# Design review: a minibinder for a TIGR02301 family protein

The target was a TIGR02301 family protein from Hyphomicrobiales.

Target sequence: MAFWLGILPPALSAQDAPYEGKMLRIAEVLGSLHYLRNLCGETSNEWRERMDAIIAAEKPDEAERLRLVSSFNHGYRAFSDNYVRCTPSALAAIDRYMKEGESLSNELISRYGN

Starting binder sequence: VRSPFDDDDDVIAQALAAVDAFKRRRRDRAAASGGDGDDDDDADDLRRFSPLLYLRLYMHFEYRKMKQ

All structures and binding outcomes described here were computational predictions, not measurements.

## Trial 1: isoleucine in place of Ala21, tyrosine in place of Phe22, histidine in place of Glu62

These mutations were predicted to be severely damaging to the starting design and gave no reliable complex. Glu62, on the binder's second helix, had formed a salt bridge with the target's Arg37, which a mostly neutral histidine probably could not replace. The two first-helix changes, near the target's Gly113, may also have contributed.

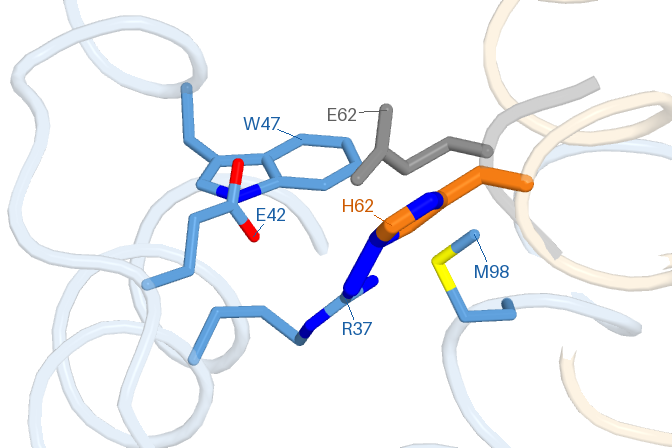
Histidine (orange) in place of Glu62 (gray), with target Arg37 and Glu42 (blue). Throughout, dashed lines are the polar contacts of just the one model drawn; the discussion ignores those that don't recur across predictions.

## Trial 2: tyrosine in place of Arg25, lysine in place of Leu52, asparagine in place of Tyr63

Predicted binding diminished sharply, with no trustworthy placement of the binder. Its Leu52 had rested against the target's Ile54 and Leu108, a hydrophobic patch where burying a charge would likely be costly. Asparagine also lacked the reach of Tyr63, which had hydrogen-bonded to the target's Asp95.

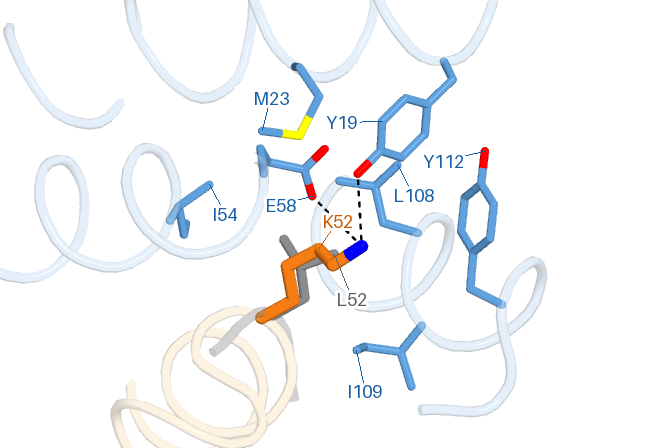
Lysine in place of Leu52, with target Ile54 and Leu108.

## Trial 3: leucine in place of Ala21, glutamate in place of Arg56, valine in place of Lys67

This variant was predicted to bind far more weakly, and its position was uncertain. The binder's Arg56 and Lys67 had formed salt bridges with the target's Glu102 and Asp95, respectively. Reversing one charge and removing the other plausibly spoiled the match to that acidic stretch.

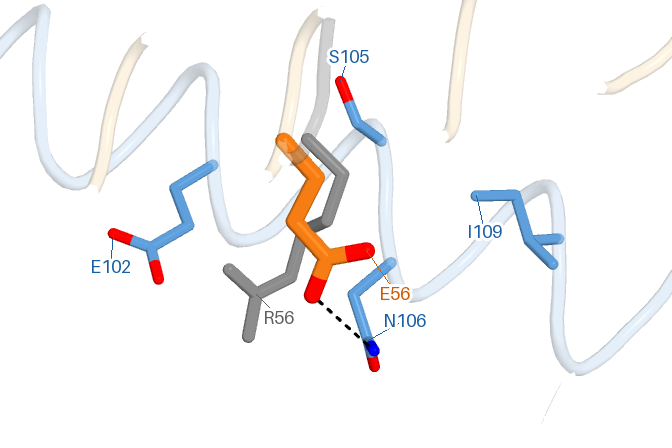
Glutamate in place of Arg56, with target Glu102, Ser105 and Asn106.

## Trial 4: valine in place of Arg48, aspartate in place of Pro51, tyrosine in place of Arg56

These second-helix mutations were predicted to be tolerated, without displacing the running best. Salt bridges to the target's Glu58 and Glu102 disappeared, although valine and tyrosine still touched those residues, and aspartate contacted only the target's Ala53. A new bridge from the binder's Asp44 to the target's Lys59 may have compensated.

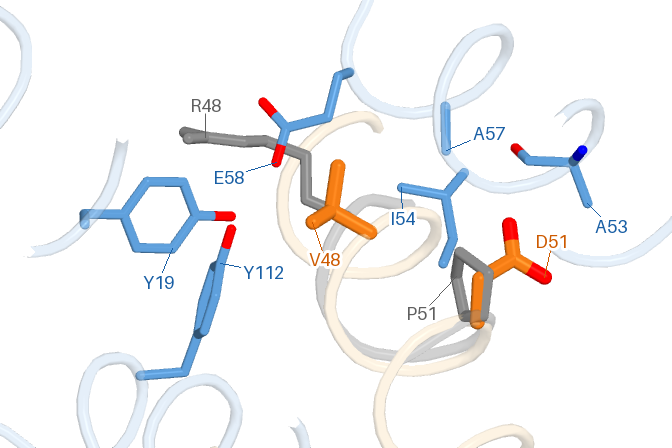
Valine in place of Arg48 and aspartate in place of Pro51, with target Ala53 and Glu58.

## Trial 5: lysine in place of Arg47, asparagine in place of Phe49, isoleucine in place of Tyr63

The combination was predicted to diminish binding greatly, and no dependable structure emerged. The binder's Phe49 had covered the target's Ile109 and Tyr112, while its Tyr63 lay along the target's Asp95, Met98 and Lys99. Losing both rings probably mattered more than the conservative change to lysine.

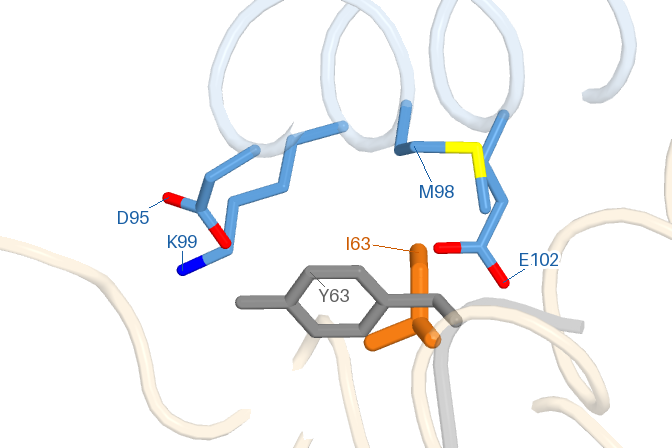
Isoleucine in place of Tyr63, with target Asp95, Met98 and Lys99.

## Trial 6: proline in place of Asp45, isoleucine in place of Pro51, glycine in place of Leu52

Much weaker binding was predicted. Isoleucine reached the target's Met23, but glycine gave up leucine's packing against the target's Ile54 and Leu108, and proline only grazed its Tyr112. Glycine and the new proline may also have destabilized the binder's second helix.

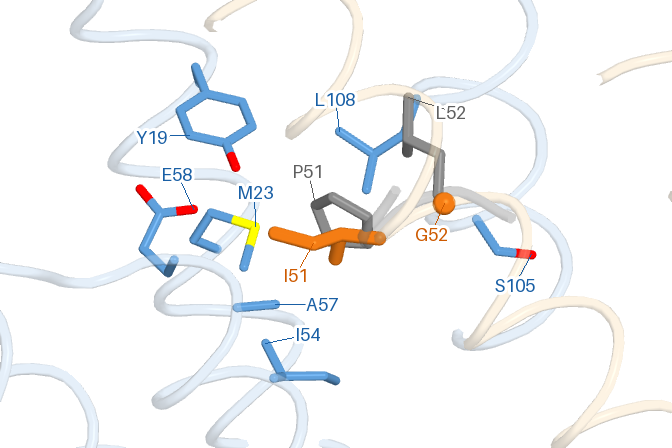
Isoleucine in place of Pro51 and glycine in place of Leu52, with the old binder overlaid on the new pose beside target Met23, Ile54 and Leu108.

## Trial 7: aspartate in place of Phe49, histidine in place of both Met59 and Tyr63

This set was predicted to be highly damaging and yielded no credible binding mode. The binder's Met59 had nestled among the target's Trp47, Met98 and Gly101. All three mutations made packing residues more polar, which likely suited their largely nonpolar partners poorly.

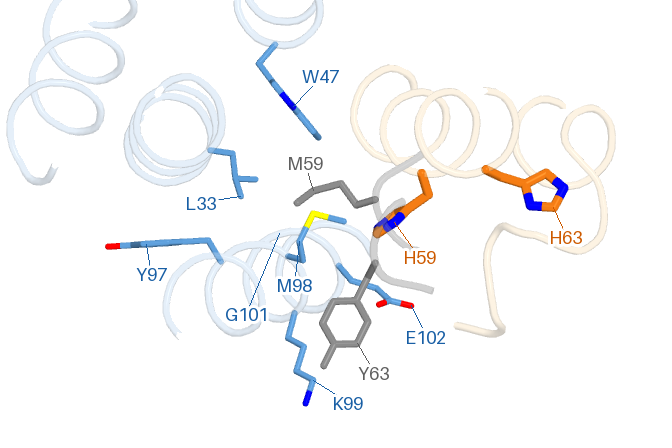
Histidine in place of Met59 and Tyr63, with target Trp47, Met98 and Lys99.

## Trial 8: asparagine in place of Phe49, isoleucine in place of Tyr58, valine in place of Met59

The binder was predicted to bind much more weakly and could not be placed reliably. It lost the Phe49 ring and the Tyr58 hydroxyl, which had hydrogen-bonded to the target's Glu42. Adjacent beta-branched residues may also have strained the helix.

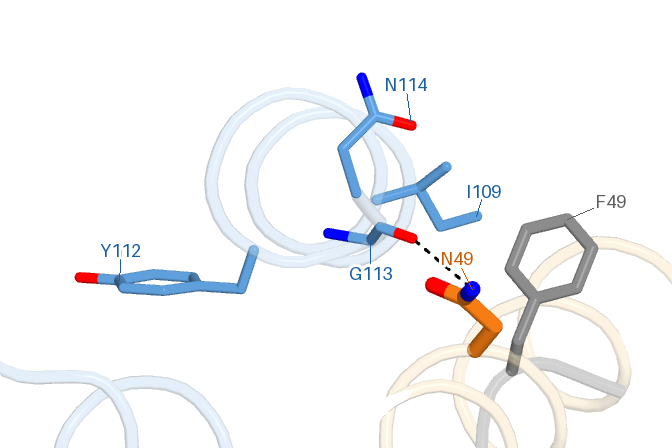
Asparagine in place of Phe49, with target Ile109 and Tyr112.

## Trial 9: serine in place of Tyr54, leucine in place of Tyr58, tyrosine in place of His60

Here the mutations were predicted to diminish binding steeply. The original residues had, respectively, leaned on the target's Arg50 and hydrogen-bonded to its Glu42 and Glu102. Without a dependable new complex, the cause remained unresolved.

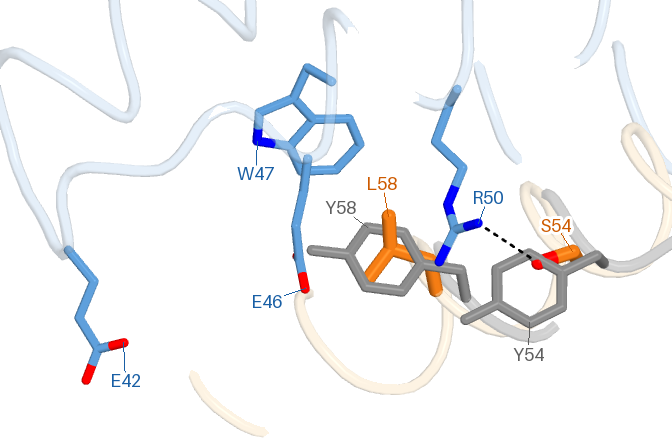
Leucine in place of Tyr58 and serine in place of Tyr54, with target Glu42 and Arg50.

## Trial 10: methionine in place of Phe22, arginine in place of Asp45, leucine in place of Met59

This design was predicted to bind more weakly. Leucine kept methionine's partners, and the new arginine hydrogen-bonded to the target's backbone at Tyr112 and Asn114. However, the binder's Arg48 let go of the target's Tyr112, and binder Leu55 lost the target's Ile26, possibly outweighing the gains.

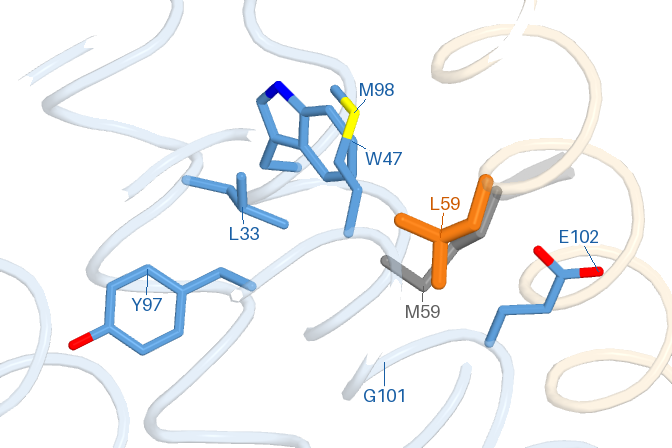
Leucine in place of Met59, with target Trp47, Met98 and Gly101.

## Trial 11: phenylalanine in place of Arg25, valine in place of Arg48, glutamine in place of Leu55

The changes were predicted to be very damaging, leaving the complex uncertain. The binder's Leu55 had sat against the target's Ile26 and Leu30, poor partners for a polar amide. Since valine at position 48 had been tolerated in trial 4, glutamine was the likelier culprit of those two.

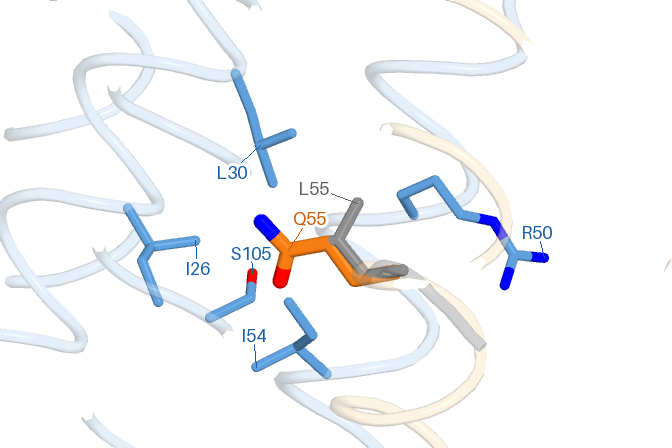
Glutamine in place of Leu55, with target Ile26, Leu30 and Arg50.

## Trial 12: asparagine in place of Arg48, isoleucine in place of Pro51, glutamine in place of Met66

Binding was predicted to diminish drastically, with no convincing bound arrangement. Asparagine could not preserve the salt bridge to the target's Glu58, and glutamine put a polar group where methionine had met the target's Ile94. Isoleucine may also have been too bulky at position 51.

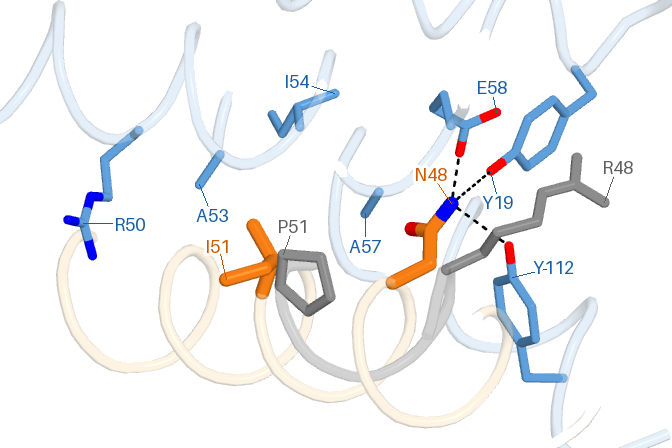
Asparagine in place of Arg48 and isoleucine in place of Pro51, with target Ile54, Glu58 and Tyr112.

## Trial 13: alanine in place of Asp20, serine in place of Pro51, isoleucine in place of Met59

Together these were predicted to boost binding, and all three entered the running best. Isoleucine retained the target's Trp47, Met98 and Gly101 and added its Glu102. Serine touched only the target's Ile54, though removing proline may have eased the helix, and alanine made no lasting contact. Elsewhere, the binder's Phe22 and Leu52 gained packing against the target's Tyr112 and Ile109, respectively. No single mutation could be credited.

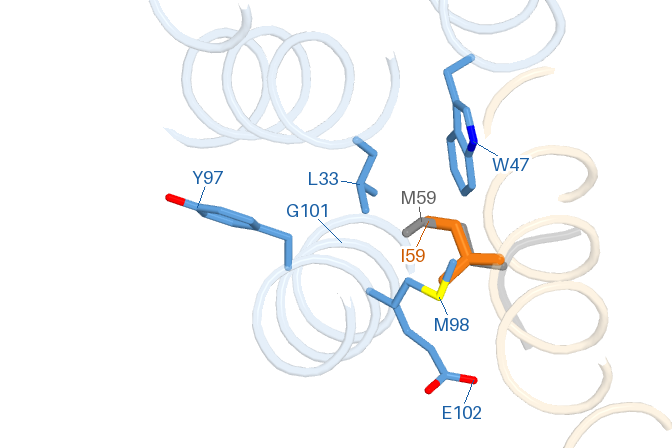
Isoleucine in place of Met59, with target Trp47, Met98 and Glu102.

## Trial 14: glutamine in place of both Arg48 and Phe49, aspartate in place of Tyr63

Against the new running best, this variant was predicted to bind far more weakly and had no reliable pose. Two aromatic rings and a salt bridge were removed, and the aspartate probably faced repulsion from the target's Asp95.

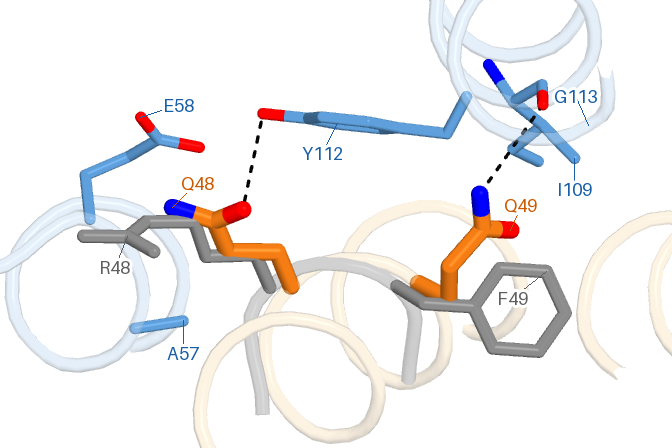
Glutamine in place of Arg48 and Phe49, with target Glu58, Ile109 and Tyr112.

## Trial 15: aspartate in place of Phe5, arginine in place of Asp28, serine in place of Tyr58

The trio was predicted to be advantageous and was carried forward. From the first helix, arginine hydrogen-bonded to the backbone of the target's Asn114, whereas Asp28 had lacked a stable partner. Serine gave up packing against the target's Glu46 and Trp47 but hydrogen-bonded to its Arg50. Either bond may have helped, while position 5 stayed off the interface.

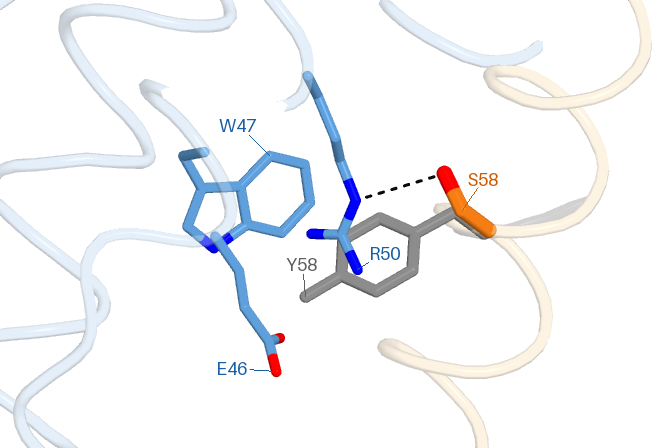
Serine in place of Tyr58, with target Glu46, Trp47 and Arg50.

## Trial 16: glutamate in place of both Arg25 and Arg56, tryptophan in place of Ile59

These mutations were predicted to be strongly damaging. Tryptophan reached further, to the target's Val29, Leu30 and Leu33. However, binder position 25 lost its hold on the target's C-terminal residues, and position 56 exchanged a salt bridge for a like charge beside the target's Glu102. The charge reversals may have overwhelmed any benefit, or the ring itself may have been too large.

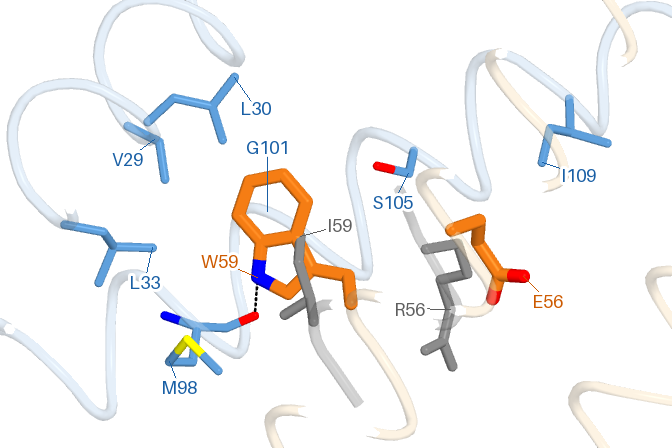
Tryptophan in place of Ile59 and glutamate in place of Arg56, with target Val29, Leu33 and Ile109.

## Trial 17: threonine in place of Asp7, arginine in place of Leu16, glutamate in place of Asp45

Predicted binding was essentially unchanged, so the running best stood. Neither first-helix position engaged the target steadily, and glutamate rested against the target's Tyr112 as aspartate had.

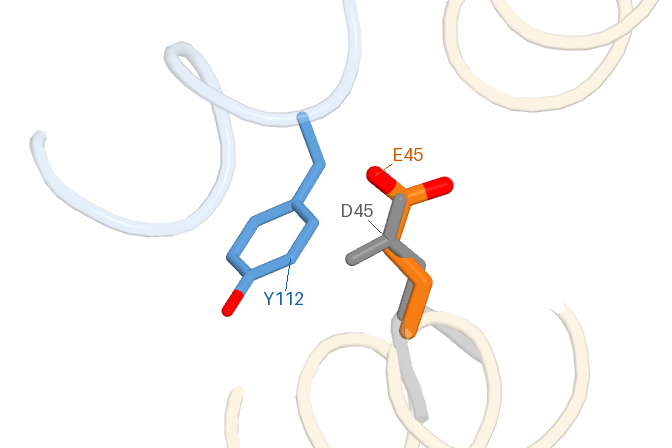
Glutamate in place of Asp45, with target Tyr112.

## The final design and what the target wants

The overall best combined the mutations of trials 13 and 15 and was predicted to bind far more tightly than the start, with a confidently modelled interface.

Final binder sequence: VRSPDDDDDDVIAQALAAVAAFKRRRRRRAAASGGDGDDDDDADDLRRFSSLLYLRLSIHFEYRKMKQ

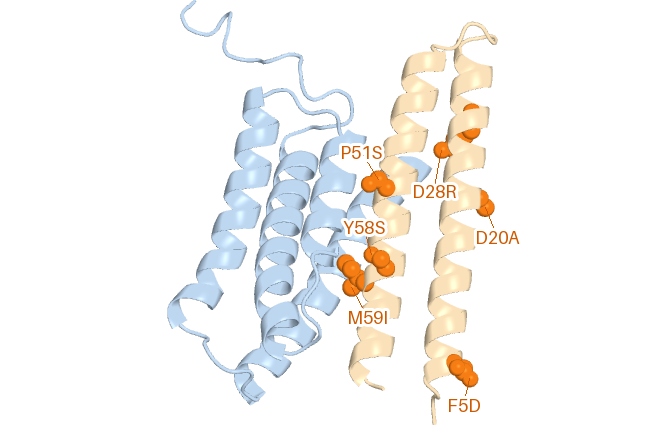
The final complex, with the target pale blue, the binder pale orange and mutated side chains as orange spheres.

The predictions favored an interface carried by the binder's second helix, although mutations were never tested singly. Its hydrophobic core placed Phe49 and Leu52 on the target's Leu108, Ile109 and Tyr112 patch, Leu55 on the target's Leu30 and Ile54, and Ile59 by the target's Trp47 and Met98. Tyrosine suited binder position 63, both packing and hydrogen-bonding to the target's Asp95.

Around that core, the favored design paired the binder's Arg48, Arg56, Glu62 and Lys67 with the target's Glu58, Glu102, Arg37 and Asp95, respectively, though the first two bridges were dispensable in one combination. It also had small serines at positions 51 and 58, and first-helix arginines at 25 and 28 against the target's C-terminus. The predictions argued against polar residues in the hydrophobic core, glycine at 52, isoleucine at 51, replacing Tyr63, and acidic side chains facing the target's Asp95 or Glu102.